Designing a minibinder against Wohlfahrtiimonas 8-oxo-dGTP diphosphatase

A valine, set in a strand among charged and aromatic residues, marks the middle of this site on the 8-oxo-dGTP diphosphatase of Wohlfahrtiimonas. All structures and binding outcomes here are computer predictions, not measurements.

Target sequence: MEEKQKLRVVMAVIWNEAMDEILICQRPDNKNFGGLWEFPGGKVEMNETDIEALDRELDEEIGILVNDFVHRVDFTHDYDDKVIEFVVYDVYSFEGEPYGRENQVIRWTNVSELSAIEFPPADYILIDEIKHGVMPE

Starting binder, 94 residues: MSKLQKKLKEIFPDSPHGPEAGFPLGGERYEIVFDKEGNIKVKNLDKEFSEEAEEIKKLLIKLLNKLEEKGILTRNTVRAVIVAVMKFYKALKR

That valine is the target's Val70. The binder's first strand pairs with the target's backbone at Phe69 and His71, while its third helix lies over Asp68, Val70, Arg72 and Tyr92. Each candidate mutates the parent, meaning the best binder so far.

Candidate 1. E20D, R75I and K90R come together. The binder's Glu20, in strand 1, pairs backbones with the target's His71, packs against Ile51 and Tyr89, and hydrogen-bonds to Tyr89. In helix 3, Arg75 grazes the target's Val73 and Lys90 forms a salt bridge with its Asp68. In this model, the mutations appear to leave the binder worse at binding, so the parent stays. The pose shifts: Arg90 keeps the bridge, but Ile75 has no steady partner and Asp20 retains only the Tyr89 bond. No single mutation can be blamed.

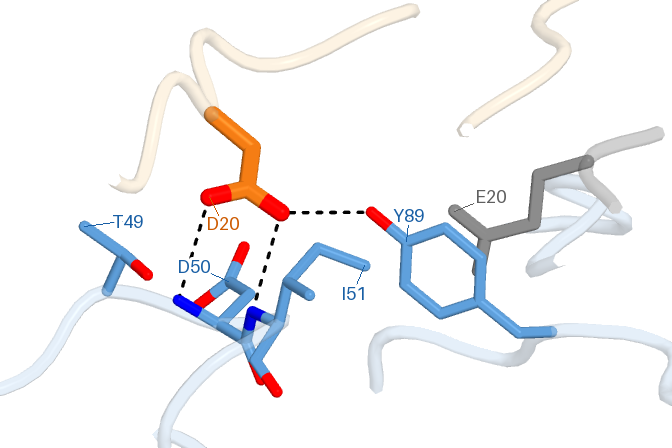
E20D near the target's Asp50, Ile51 and Tyr89, with the old binder laid onto the new pose (old side chain gray, new orange, target residues blue). The close-ups each come from a single predicted structure, whose polar contacts are dashed; the text follows the consensus of the predictions, so the two can differ.

Candidate 2. R75I alone replaces the binder arginine that grazes the target's Val73. Following R75I, the complex shows greatly impaired predicted binding, and the parent is kept. The model cannot place this binder with confidence. So light a contact does not explain the loss, though a long, charged side chain may matter here.

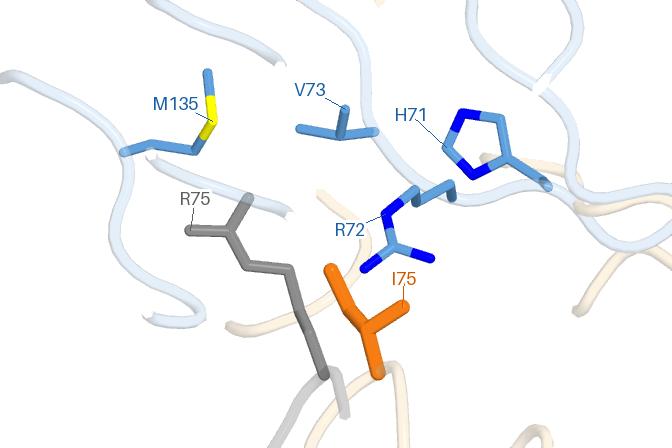
R75I laid onto the parent's pose, near the target's His71, Arg72 and Val73.

Candidate 3. P19I changes a proline in the binder's first strand that rests against the target's His71. Carrying P19I, the modelled complex appears more stable, and this becomes the parent. Ile19 only brushes His71, and the binder's Arg79 moves its hydrogen bond from the backbone of target Arg72 to that of His71, losing a salt bridge with Glu129. The contacts offer no clear explanation, but isoleucine suits a strand better than proline, which lacks a backbone NH.

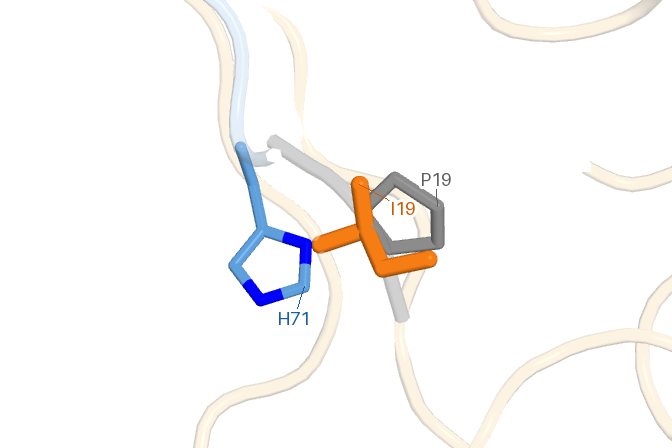
P19I beside the target's His71.

Candidate 4. H17Q, G22Q and M86R alter three parts of the binder. His17, in a loop, skims the target's Arg8 and Asp50; Gly22 pairs backbones with Phe69; Met86 lies against Asp68 and Val70. Predicted affinity decreases sharply, and the parent stands. No reliable pose emerges. A side chain at 22 could crowd the strand pairing, or a charge at 86 could sit badly on Val70.

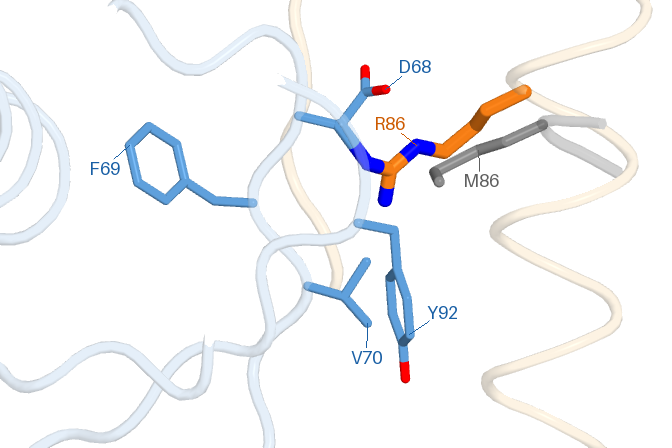
M86R with the target's Asp68, Phe69, Val70 and Tyr92.

Candidate 5. E20D, A21R and K90E change the binder's Glu20, paired with target His71; Ala21, which touches Val70; and Lys90, bridged to Asp68. This variant's predicted affinity probably sinks far below the parent's, and it is dropped. The binder docks differently, with Arg21 against the target's Leu65 and neither Asp20 nor Glu90 in steady contact. Glu90 would face a like charge in the old pose, one plausible cause among several.

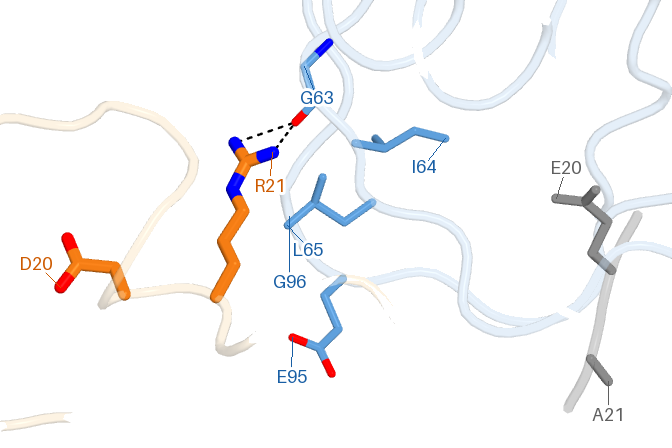
E20D and A21R with the target's Gly63, Ile64 and Leu65, the old binder laid onto the new pose.

Candidate 6. E31M, I82H and V83T affect the binder's Glu31, which grazes target Ile51 from strand 2, and Ile82 and Val83, which cover Val70 and Tyr92 from helix 3. Following these mutations, the binder is predicted to bind much more weakly, so the parent remains. Its placement becomes uncertain. Making two hydrophobic contacts more polar is a likely cause, though neither change is tested alone.

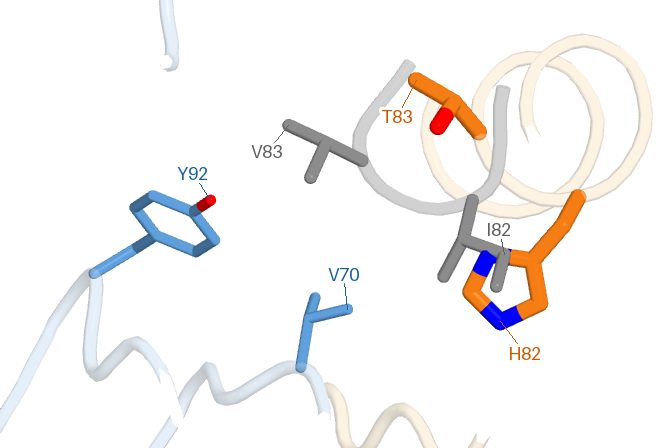
V83T and I82H with the target's Val70 and Tyr92.

Candidate 7. D14N and S15Y lie in the binder's loop, where Asp14 has no steady partner and Ser15 skims the target's Asp74; P24T replaces a strand proline resting on Asn67. In this model, the trio appears to leave the binder better at binding, and all three are carried forward. Asn14 stays free, Tyr15 packs against the target's His71 and Asp74, and Thr24 hydrogen-bonds to Asn67 and, through backbone, to Asp68. Both ends of the strand seem better anchored, but the credit cannot be divided.

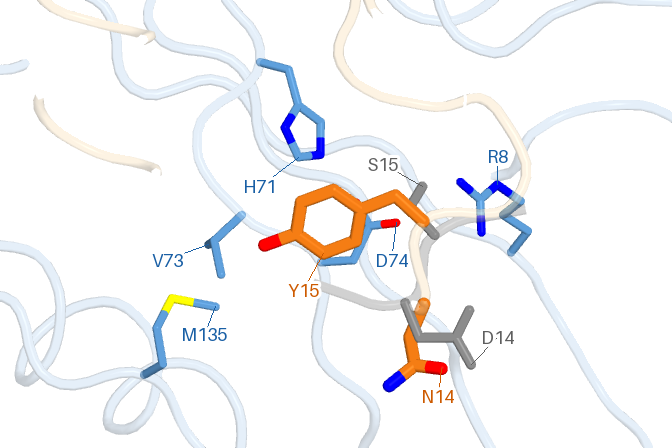
S15Y and D14N near the target's His71, Val73 and Asp74.

Candidate 8. I19F changes the binder isoleucine lying against target His71, while K70E and A80Q change helix residues with no steady target contact. Following these mutations, the complex shows essentially unchanged predicted binding, and the parent is retained. Phe19 reaches the target's Val70 as well as His71, while Glu70 and Gln80 of the binder stay unengaged. The extra contact brings no net gain in this combination.

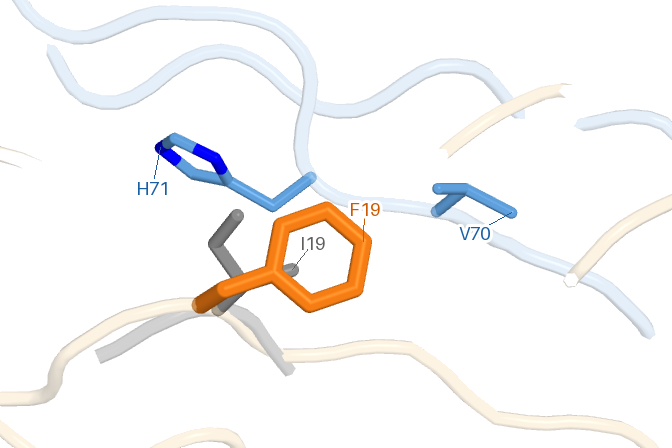
I19F with the target's Val70 and His71.

Candidate 9. H17W, T24W and K90R replace the binder's His17, now hydrogen-bonded to target Asp50; Thr24, bonded to Asn67 and Asp68; and Lys90, bridged to Asp68. Carrying them, the modelled complex appears far less stable than the parent, which stays. Arg90 preserves the bridge, but both tryptophans forfeit their predecessors' hydrogen bonds, and the binder's Glu20 loses the target's Ile51 and Tyr89. Bulky rings probably fit these polar spots poorly.

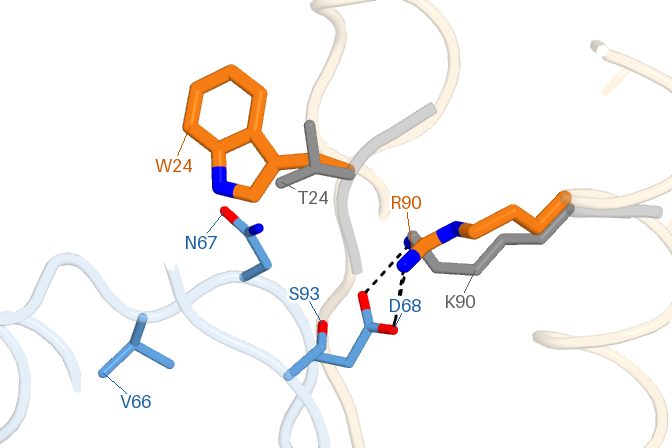
T24W and K90R with the target's Val66, Asn67 and Asp68.

Candidate 10. A21V, E31F and R75I change the binder's Ala21, on target Val70; Glu31, grazing Ile51; and Arg75, which now bonds to the Arg72 backbone and touches Met135. Predicted affinity falls steeply relative to the parent, and the candidate is discarded. Val21 still meets the target's Val70 and Phe31 covers Ile51 and Phe69, but Ile75 has no steady contact. Given candidate 2, R75I is the leading suspect.

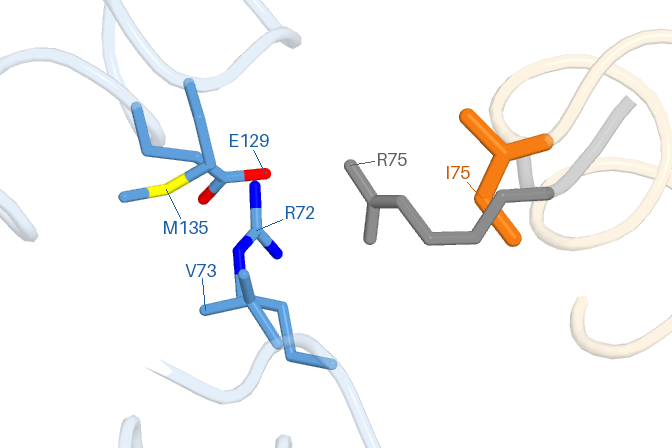
R75I near the target's Arg72, Val73, Glu129 and Met135.

Candidate 11. R75K alone changes the binder arginine that engages the target's Arg72 backbone and Met135. The variant's predicted affinity probably stays level with the parent's, and arginine is kept. Lys75 merely brushes the target's His71, Arg72 and Val73, so the hydrogen bond looks dispensable. Length and positive charge, which lysine shares and isoleucine lacks, may be what counts.

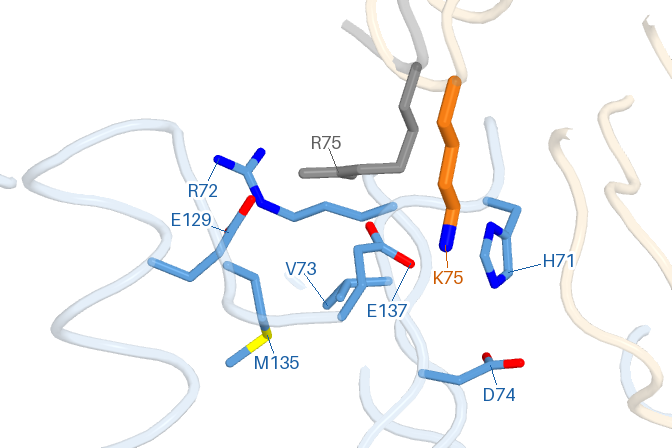
R75K with the target's His71, Arg72, Val73 and Met135.

Candidate 12. P16S, R29H and E31A alter the binder's Pro16, which skims target Asp74; Arg29 in strand 2, which bridges to Asp55 and lies on Phe69; and Glu31, near Ile51. Following these mutations, the binder is expected to bind far more weakly, leaving the parent in place. Ser16 gains a backbone bond to Asp74 and Ala31 grazes Phe69. His29 only hydrogen-bonds to Asp55, and the binder's Val83 leaves target Tyr92. Losing the salt bridge may contribute.

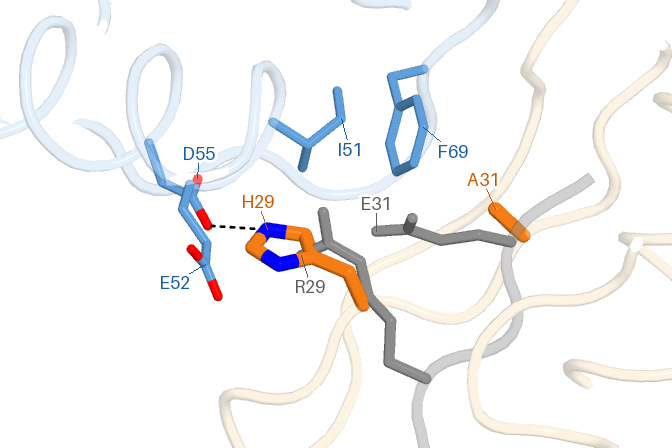
R29H and E31A with the target's Ile51, Glu52, Asp55 and Phe69, the old binder laid onto the new pose.

Candidate 13. Y15R, E31I and K90R replace the binder's Tyr15, on target His71 and Asp74; Glu31, near Ile51; and Lys90, bridged to Asp68. In this model, they appear to leave the binder no better or worse at binding, and none is adopted. Arg15 adds a salt bridge to the target's Asp74 but approaches its positive Arg8. Ile31 covers Ile51 and Phe69, Arg90 keeps its bridge, and two binder hydrogen bonds lapse elsewhere. Gains and losses may cancel.

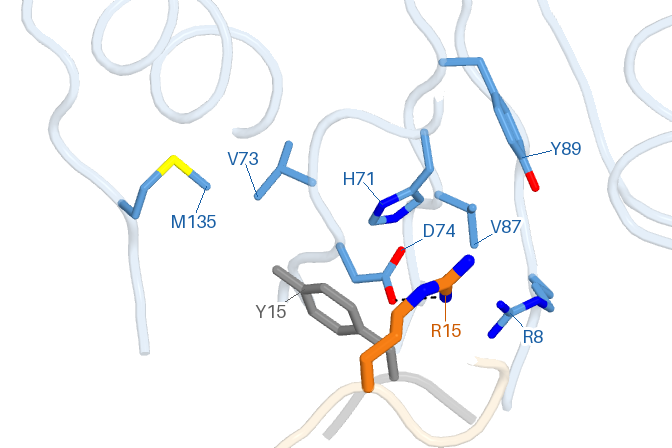
Y15R with the target's Arg8, His71 and Asp74.

Candidate 14. Y15L, P16K and R79Q change the binder's Tyr15, on target His71 and Asp74; Pro16, skimming Asp74; and Arg79, which bonds to the His71 backbone and bridges to the target's Asp90 but sits near its positive Arg72. Following these mutations, the complex shows improved predicted binding and becomes the parent. Leu15 preserves the packing. Lys16, although close to target Arg8, bridges to Glu85 and makes a backbone bond with Asp74. Gln79 touches Val70 and bonds to the backbones of His71 and Arg72, probably with less repulsion. The contributions are not separated.

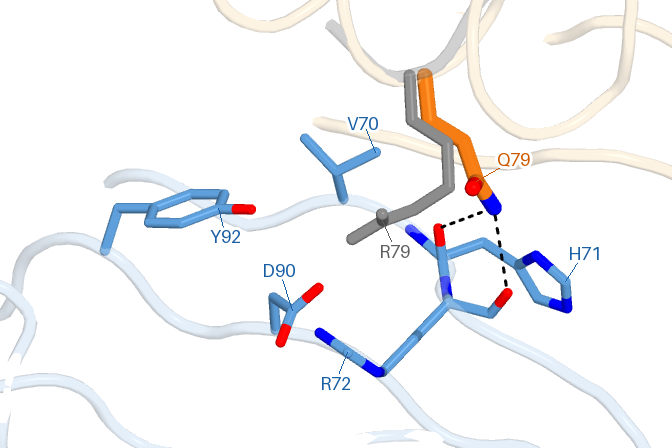
R79Q with the target's Val70, His71, Arg72 and Asp90.

Candidate 15. L15Y restores tyrosine where the binder's Leu15 meets target His71 and Asp74. E20Q neutralizes the glutamate that bonds to Tyr89 near the acidic Asp50, and A80Q changes an uninvolved alanine. Carrying these, the modelled complex appears less stable, so the parent holds. Tyr15 packs much as leucine does, but Gln20 loses the Tyr89 bond and the binder's Lys16 lets go of target Asp74 and Glu85. Those losses may outweigh any relief from repulsion.

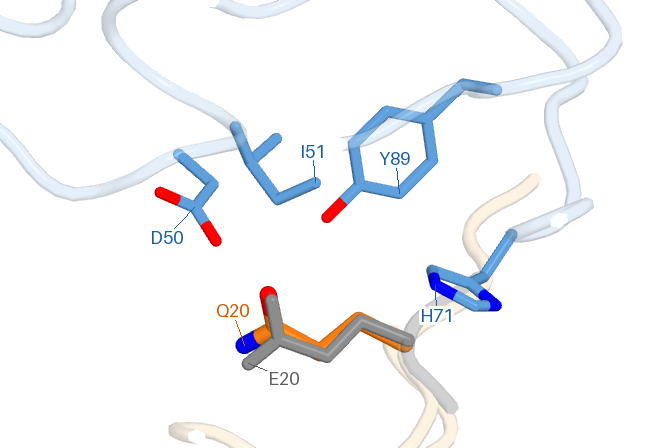
E20Q with the target's Asp50, Ile51, His71 and Tyr89.

Candidate 16. H17N joins E20Q and A80Q, changing the binder's His17, bonded to target Asp50, along with Glu20, bonded to Tyr89, and the uninvolved Ala80. Predicted affinity is maintained, and the parent continues. Asn17 only skims the target's Thr49 and Asp50, and Gln20 keeps just its backbone pairing. New contacts with target Asn67, Phe69 and Val73 may compensate, so neither lost side-chain bond seems essential.

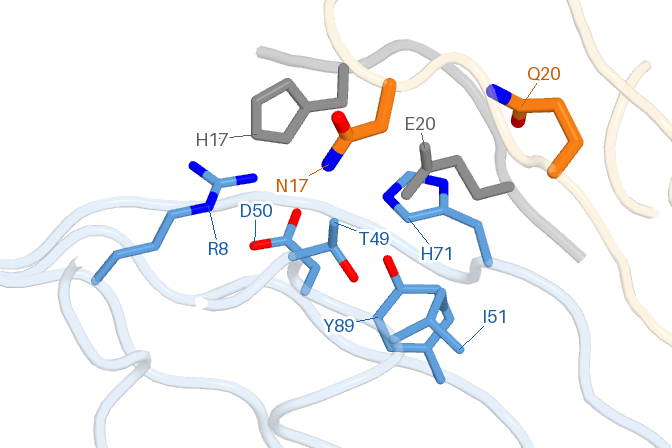
E20Q and H17N near the target's Thr49, Asp50, His71 and Tyr89.

Candidate 17. I19F changes the binder isoleucine brushing target His71, while L67A and R94Q change residues without steady target contacts. The variant's predicted affinity probably drops below the parent's, and it is set aside. Phe19 covers the target's Val70 and His71, but the binder's Lys16 loses Arg8 and Asp74. The ring may unsettle the nearby loop, or the smaller Ala67 may loosen the binder's fold.

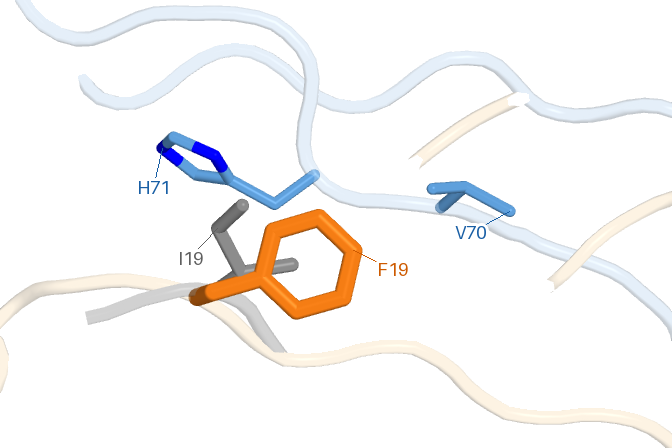
I19F with the target's Val70 and His71.

Candidate 18. I19F alone replaces the same binder isoleucine beside target His71. Following I19F, the binder is predicted to bind more weakly, and isoleucine stays. Phe19 again reaches the target's Val70, while the binder's Gln79 loses that contact and Lys16 loses its Asp74 bond. The ring may compete with these residues, which would fit its neutral showing in candidate 8, before either was introduced.

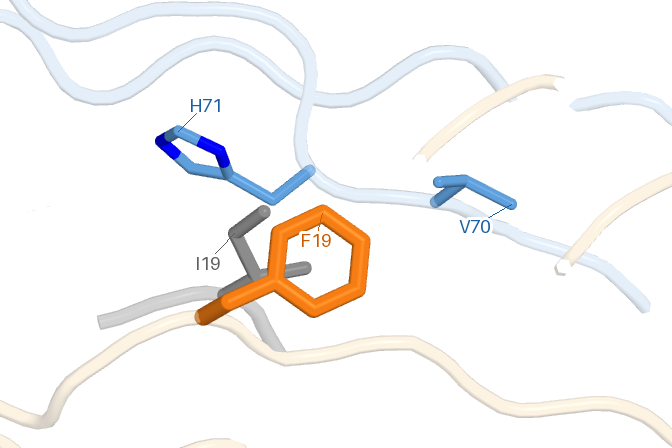
I19F beside the target's Val70 and His71.

Candidate 19. A80Q alone changes an alanine in the binder's third helix that has no steady target contact. In this model, A80Q appears to leave the binder worse at binding, and it is not kept. Gln80 finds no partner either, while neighbouring Gln79 slips off the target's Val70. The effect is presumably indirect and dependent on context, since candidates 8 and 16 carry it without net loss.

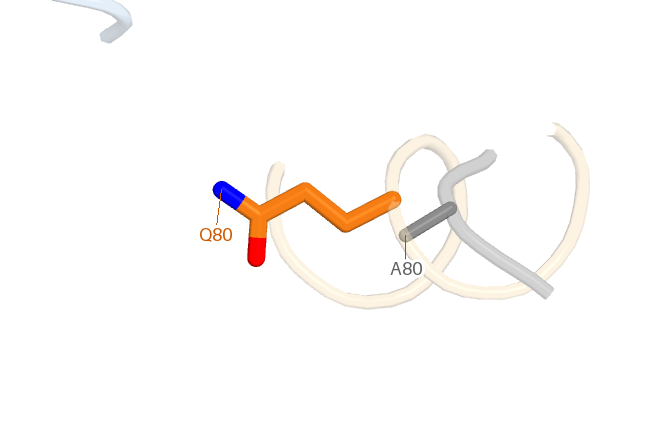
A80Q, with no target residue close enough to be drawn.

The best design is candidate 14, which differs from the start by D14N, S15L, P16K, P19I, P24T and R79Q. Its predicted binding is far better than the starting binder's, and its interface is modelled with confidence.

Final sequence: MSKLQKKLKEIFPNLKHGIEAGFTLGGERYEIVFDKEGNIKVKNLDKEFSEEAEEIKKLLIKLLNKLEEKGILTRNTVQAVIVAVMKFYKALKR

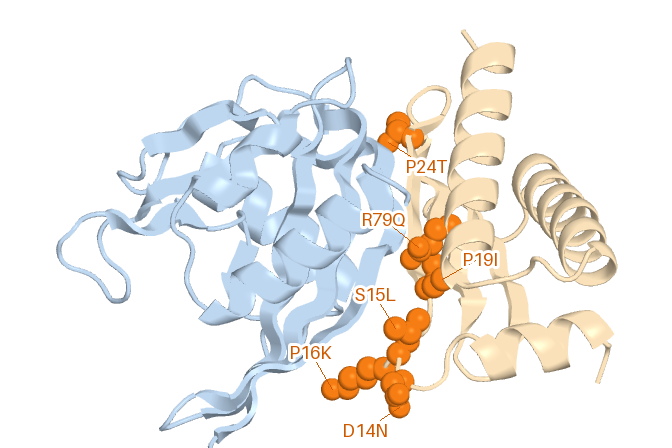
The final complex, with the target pale blue, the binder pale orange and side chains that differ from the start as orange spheres.

The predictions favor a binder that pairs a strand with this target and covers its valine with a helix. Binder positions 20, 22 and 24 supply backbone bonds to the target's His71, Phe69 and Asn67, with isoleucine preferred at 19, glycine retained at 22 and a small polar threonine at 24. Hydrophobic Ala21, Ile82 and Met86 cover the target's Val70, and Val83 meets its Tyr92. The binder's Leu15 rests on target His71, while neutral Gln79 bonds to the backbone beside the positive Arg72.

Around this core, the favored design sets the binder's Lys16, Arg29 and Lys90 against the target's Glu85, Asp55 and Asp68, and has a long, positive side chain at 75. Single mutations argue against isoleucine at 75 and, in the final background, phenylalanine at 19 and glutamine at 80. Combined mutations suggest, less firmly, avoiding aspartate at 20, tryptophan at 17 or 24, a negative charge at 90, and polar residues at 82, 83 and 86.